Biochemist: What surface of the target does this nanobody cover?

Structural biologist: The target is ThiS, a sulfur carrier protein from Bacillota. The nanobody lies across a largely hydrophobic patch of strands and loops, edged by charged side chains and a short helix. Nobody has made or assayed these binders, so all structures and outcomes are computed.

Biochemist: The target sequence is MTLNGVEKEVPGKISLLELLQQEGFQTERIAVEKNGEIIPKAAYEATWISETDKLEVVSFVGGG

The starting nanobody is QVKLEESGGGLVQAGGSLRLSCAASGRTFDIELVGWFRQTPGKERELVAAIFMEDGSTHYADSVKGRFTISRDNAKSTVYLQMNSLKPEDTAVYYCAAVLEGDPRAYWGPGTQVTVSS

Computed backbone of the complex, before any changes:
């Protein structure tokens, strides 16, 4: 799978919520796109990530 | 529930500008995030710009930074995408999408075509 253009291996089954937490994202202030579809925060735990998935995760943090 | 409707698309010459509007109706107070996406045939939708409604912070795809500006008018429940210095590669159907607090569904508009001619 890719995360923000970087290839990553997923060890077995992992939810989107688990992946975001492992990568250190603040889940209250991000937007997640999986394979061209926006995934709402309320769906993170129920969304499973596979080796073929393409994720784009953006954070809304201050600073320019 | 929220209903989104895009407007402002059309045909424009390279170097020109367009402003897209995303008008929201329904439970608009619950909107947490609005994003603009674009899609060309045969490709996945890509995020172009997004605005976080809590504090107005924004994000832009690298391909549009410095050329596109996302903004909002809270009084009208409308989010805008100002597109300047348009290039032929910006040609796509542009969609707005909203994510509501506590809702596992994303809400999408029907899309508006933007065509940039050389």
């Amino acid at each position: 799978m890719t995360l923000n253009g970087v290839e990553k291996e997923v060890p077995g089954k992992i939810s989107l919520l688990e992946l975001l937490q492992q990568e250190g994202f603040q889940t209250e202030r991000i937007a997640v796109e999986k394979n061209g579809e926006i995934i709402p925060k309320a769906a993170y735990e129920a969304t499973w990530i596979s080796e073929t998935d393409k994720l784009e995760v953006v954070s809304f943090v201050g600073g320019g | 529930q929220v209903k989104l409707e895009e407007s402002g698309g059309g045909l424009v010459q390279a170097g020109g500008s367009l402003r897209l509007s995303c008008a929201a109706s329904g439970r608009t107070f619950d909107i947490e995030l609005v994003g603009w996406f674009r899609q060309t045939p045969g490709k996945e939708r890509e995020l172009v710009a997004a605005i976080f409604m809590e504090d107005g912070s924004t994000h832009y795809a690298d391909s549009v930074k410095g050329r596109f500006t996302i903004s909002r008018d809270n009084a009208k429940s409308t989010v805008y995408l100002q597109m300047n210095s348009l290039k032929p590669e910006d040609t796509a159907v542009y969609y707005c999408a909203a994510v509501l607090e506590g809702d596992p569904r994303a809400y999408w508009g029907p899309g508006t075509q933007v065509t940039v001619s050389s």

Numbering is sequential along each chain, with no antibody scheme. Is there any binding benefit from the substitution D55->V in the nanobody's CDR2?

Structural biologist: None; it is predicted to be a major liability. D55 forms a salt bridge with the target's R29. Valine cannot pair with that positive charge, which may be why the variant finds no reliable binding position.

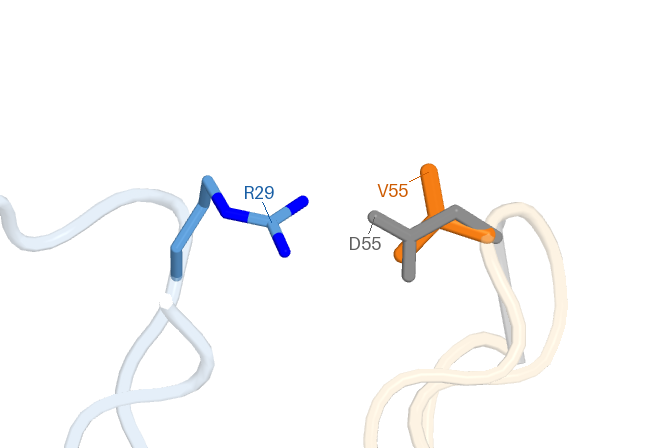
D55->V, overlaid on the earlier pose near target R29, with the old side chain gray, the new one orange and target residues blue. Only one of the repeated predictions is pictured each time, with dashes for its possible hydrogen bonds; a bond that most other predictions lack is treated as absent in the text.

Biochemist: Could D55->W + V99->S weaken the interaction?

Structural biologist: Yes, it likely weakens it greatly, and the docking again becomes uncertain. Tryptophan gives up the R29 salt bridge, while polar serine replaces a CDR3 valine resting against the target's I38 and P40. Either change could be responsible.

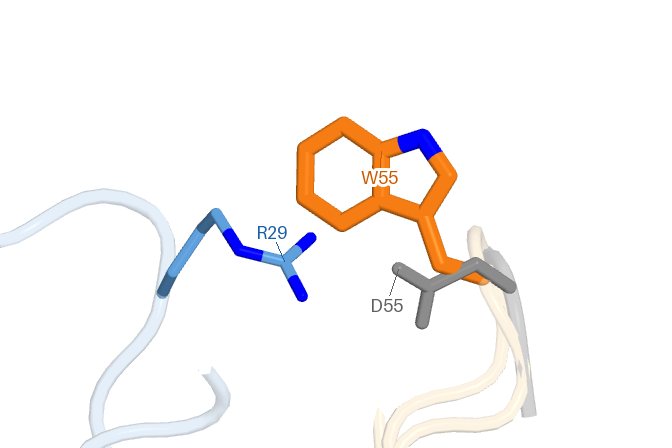
D55->W, overlaid on the earlier pose near target R29.

Biochemist: If the E54->R + G56->D variant were made, would it lose grip?

Structural biologist: No, its predicted grip tightens, and it becomes the baseline. In CDR2, position 54 has no lasting contact before or after, while D56 brushes the target's G63, a contact glycine lacked. The binder's S57 also gains contact with target V61. The loop may sit better, but neither substitution can be credited alone.

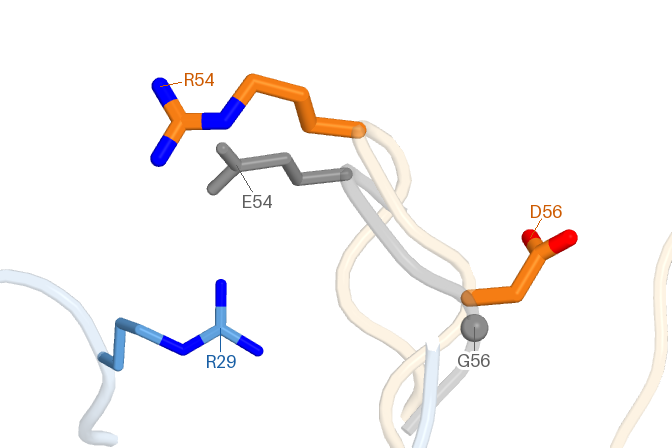
E54->R + G56->D, with target R29.

Biochemist: Predict the consequence of L33->M for target engagement.

Structural biologist: Probably no change, so leucine stays. In the baseline, this CDR1 residue leans on the target's F60. The longer, flexible methionine reaches A31 and I38 too, but touching more of the patch brings no evident gain.

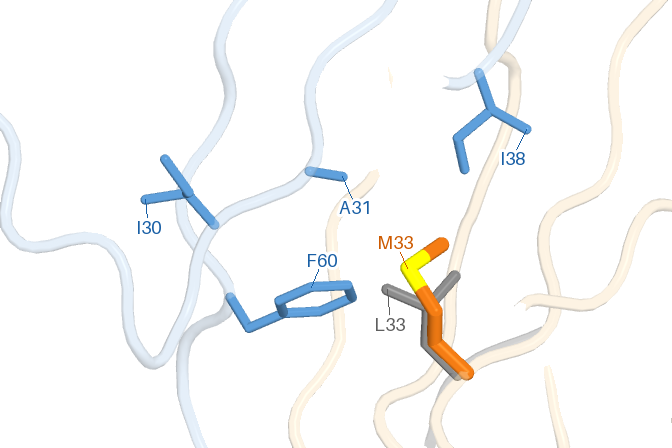
L33->M, with target I30, A31, I38 and F60.

Biochemist: Any benefit from A97->V in CDR3?

Structural biologist: No predicted benefit, no harm, and alanine stays. Valine turns a glancing contact with the target's I38 into a fuller one, and the binder's R54 gains a salt bridge with target E28. However, framework residue W108 loses I38, so these shifts may cancel.

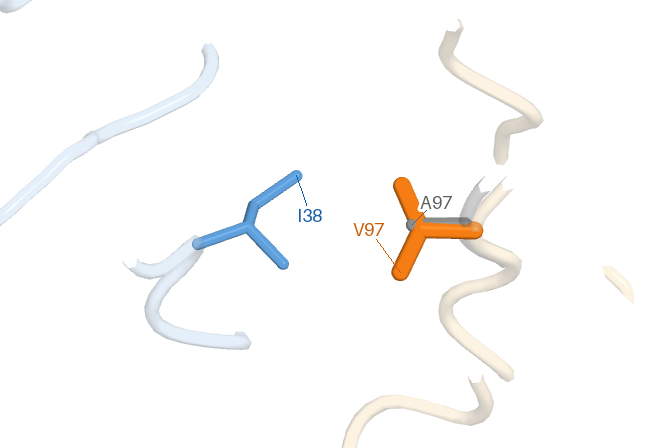
A97->V, with target I38.

Biochemist: Could P104->R weaken the interaction?

Structural biologist: Yes, probably severely. This CDR3 proline sits against A42 and A43 of the target's helix, and with arginine no dependable arrangement emerges. A long, charged side chain presumably suits that small nonpolar surface poorly, and the loop may also miss proline's rigidity.

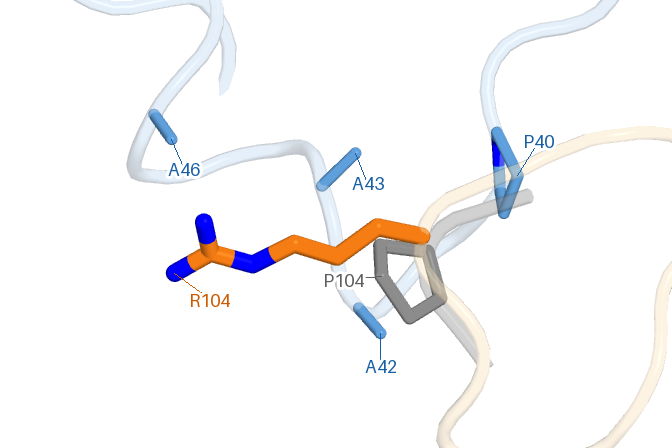
P104->R, with target P40, A42, A43 and A46.

Biochemist: Would an L33->F variant lose its grip?

Structural biologist: No, it is expected to hold tighter, and it is the new baseline. Phenylalanine keeps the target's F60 and adds A31 and I38, while the binder's A106 also meets I38. Methionine reaches the same residues without benefit, so the advantage may lie in how a flat, rigid ring fills the space.

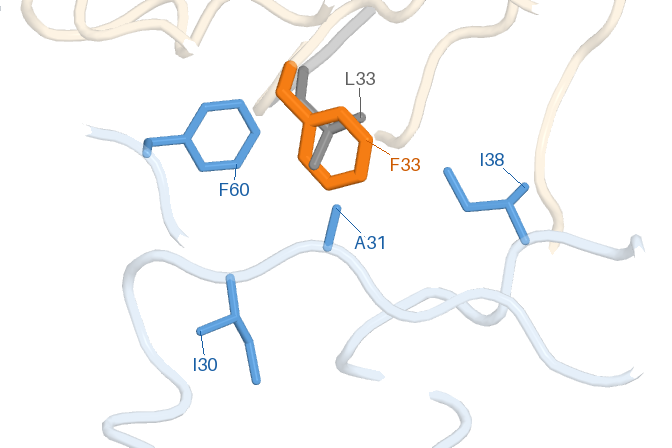
L33->F, with target I30, A31, I38 and F60.

Biochemist: What do you predict for E32->T in CDR1?

Structural biologist: Probably much weaker engagement, with no trustworthy placement on the target. E32 only grazes the target's E28 in this baseline, which hardly explains the drop. It does pair with target K41 in the starting design, so its charge may matter.

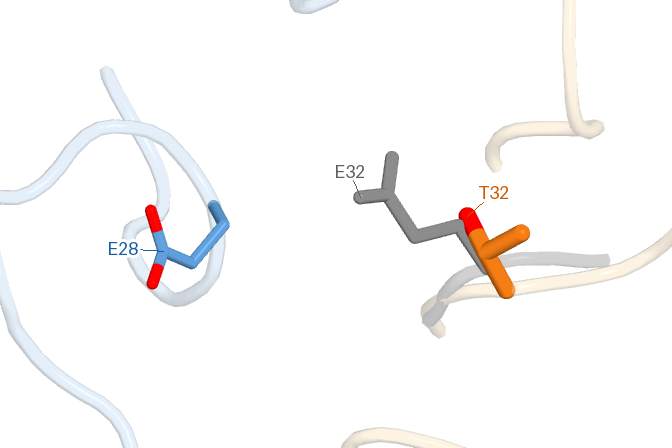
E32->T, overlaid on the earlier pose near target E28.

Biochemist: Any binding benefit from S57->A?

Structural biologist: Yes, a predicted benefit, and it carries forward. Alanine retains this CDR2 position's contacts with the target's F60 and V61 but gives up a hydrogen bond to R29, and the binder's A106 slips off I38. Burying a hydroxyl beside hydrophobic residues may cost more than that bond repays.

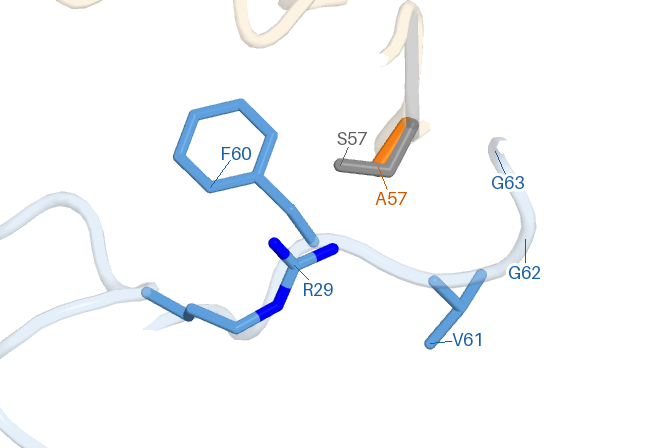
S57->A, with target R29, F60, V61, G62 and G63.

Biochemist: Could A50->L, also in CDR2, weaken the interaction?

Structural biologist: Unlikely; it should strengthen it, so leucine joins the baseline. Both side chains touch the target's F60, and the larger one plausibly covers the ring better. The binder's A106 regains I38, although F33 and V99 lose it and framework E44 leaves the target's N35.

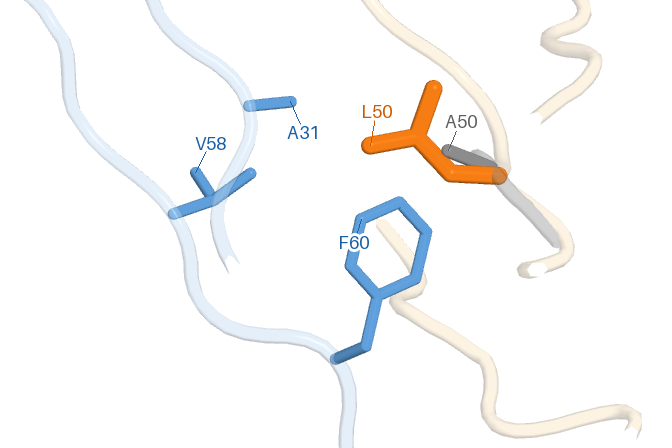
A50->L, with target A31, V58 and F60.

Biochemist: If A97->S were made, would the grip suffer?

Structural biologist: Yes, the modelled grip loosens, so we keep alanine. Both residues just skim the target's I38, so contacts say little here. Since valine is tolerated, the trouble is perhaps the polar hydroxyl in nonpolar surroundings.

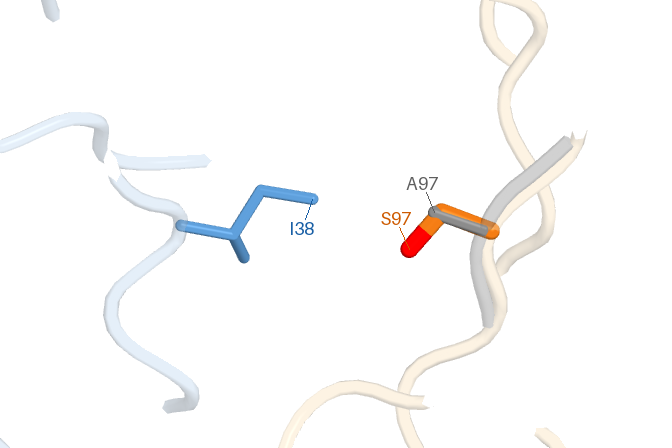
A97->S, with target I38.

Biochemist: Predict the consequence of V99->F + P104->I.

Structural biologist: Probably far weaker engagement. Isoleucine keeps proline's contacts with the target's A42 and A43, but position 99 moves from P40 to I38. The binder's A106 and W108 lose I38, and framework L47 loses target V58. The ring may crowd its neighbors, though this variant cannot separate the substitutions.

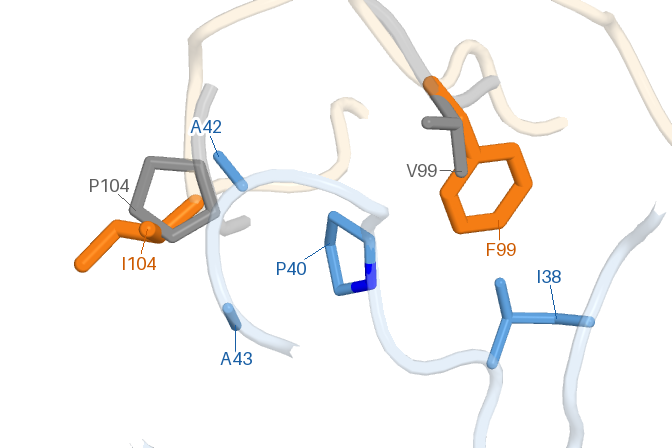
V99->F + P104->I, with target I38, P40, A42 and A43.

Biochemist: Any benefit from G102->D?

Structural biologist: Neither benefit nor harm is predicted, and glycine remains. Either residue makes only slight contact with the target's A42. This CDR3 position seems peripheral enough to accept a charge without profiting from it.

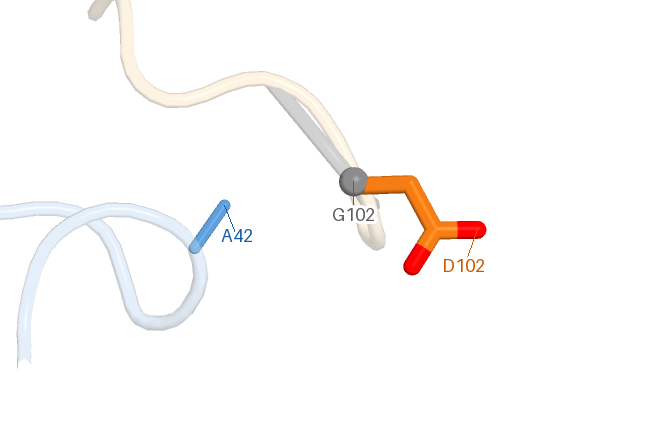
G102->D, with target A42.

Biochemist: Could F52->L + R54->I weaken the interaction?

Structural biologist: Unlikely; binding should strengthen, and both enter the baseline. Leucine keeps phenylalanine's contact with the target's F60, while position 54 still has no consistent partner. Leucine might fit better beside the enlarged position 50, but the contacts neither explain the gain nor show which substitution supplies it.

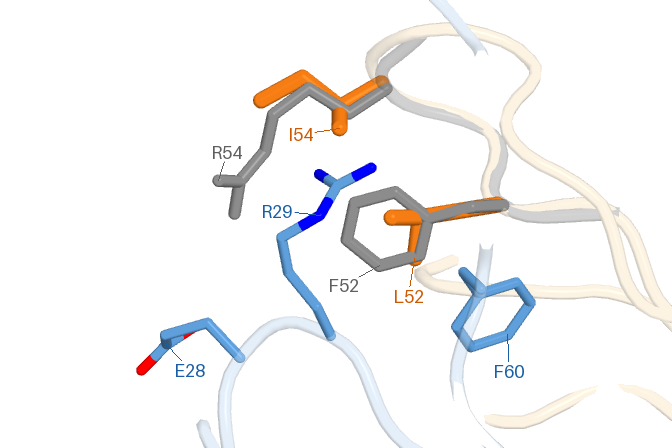
F52->L + R54->I, with target E28, R29 and F60.

Biochemist: Would an L52->P variant lose grip?

Structural biologist: Yes, its predicted grip loosens sharply. Proline still touches the target's F60, but the binder's D55 loses a backbone hydrogen bond with target G64, L47 leaves V58, and A106 leaves I38. New contacts from binder E32 to K41, F33 to I38 and L50 to V58 do not compensate. Proline's constrained backbone probably distorts CDR2.

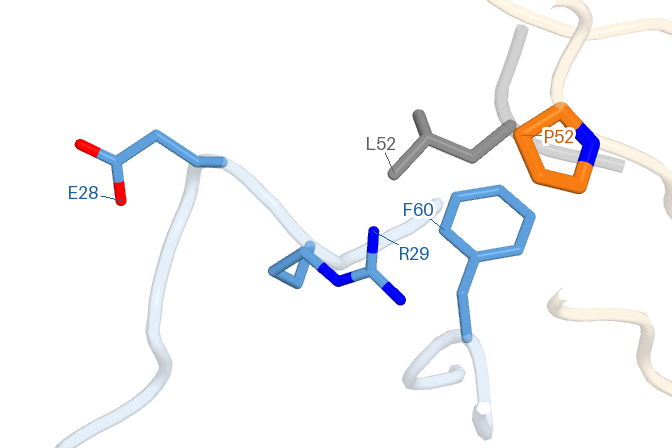
L52->P, with target E28, R29 and F60.

Biochemist: And the consequence of V99->F by itself?

Structural biologist: Probably weaker engagement, so valine stays. The ring again trades the target's P40 for I38, which the binder's A106 and W108 lose. Binder L47 shifts from V58 to E33, while E32 gains K41 and F33 gains I38. The extra bulk appears to disturb the fit even with P104 intact.

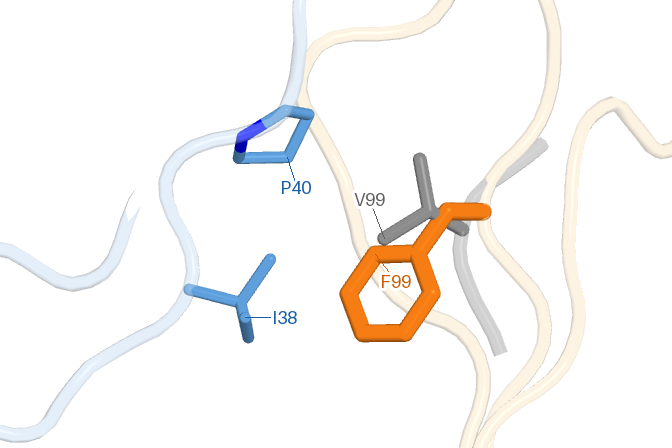
V99->F, with target I38 and P40.

Biochemist: Which design is best overall?

Structural biologist: The one carrying L33->F + A50->L + F52->L + E54->I + G56->D + S57->A. It is predicted to bind far better than the start, with a confidently modelled interface.

Its sequence is QVKLEESGGGLVQAGGSLRLSCAASGRTFDIEFVGWFRQTPGKERELVALILMIDDATHYADSVKGRFTISRDNAKSTVYLQMNSLKPEDTAVYYCAAVLEGDPRAYWGPGTQVTVSS

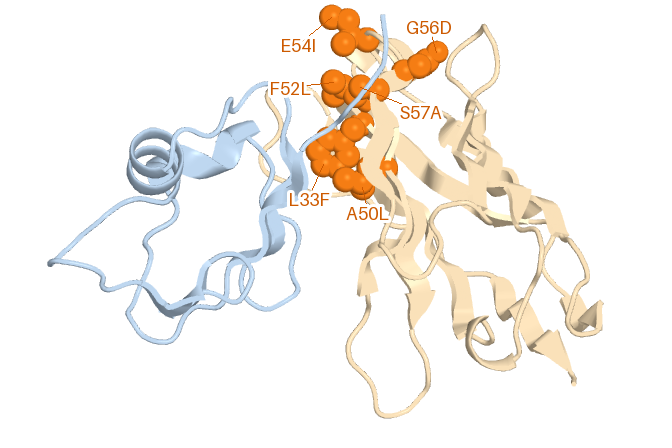
The final complex, with the target pale blue, the binder pale orange and side chains that differ from the start as orange spheres.

Biochemist: So what does this target want from a binder?

Structural biologist: The predictions favor a nonpolar cradle around the target's F60: an aromatic ring at binder position 33, leucines at 50 and 52, and a small alanine at 57. Alongside it, the binder's F37, A106 and W108 cover I38, L47 and H59 cover V58, a compact V99 meets P40, and P104 rests on A42 and A43.

Polar contacts frame that core. The predictions favor keeping the binder's D55, which pairs with R29 and bonds to the backbone of G64, and keeping E32, for less clear reasons. Binder R45 pairs with E37 and the T58 backbone bonds to V61, though neither position is varied here.

They argue against valine at 55, threonine at 32, proline at 52, serine at 97, a bulky ring at 99 and arginine at 104. Added bulk appears useful around F60, provided its shape fits, but not where it displaces the side chains already covering I38.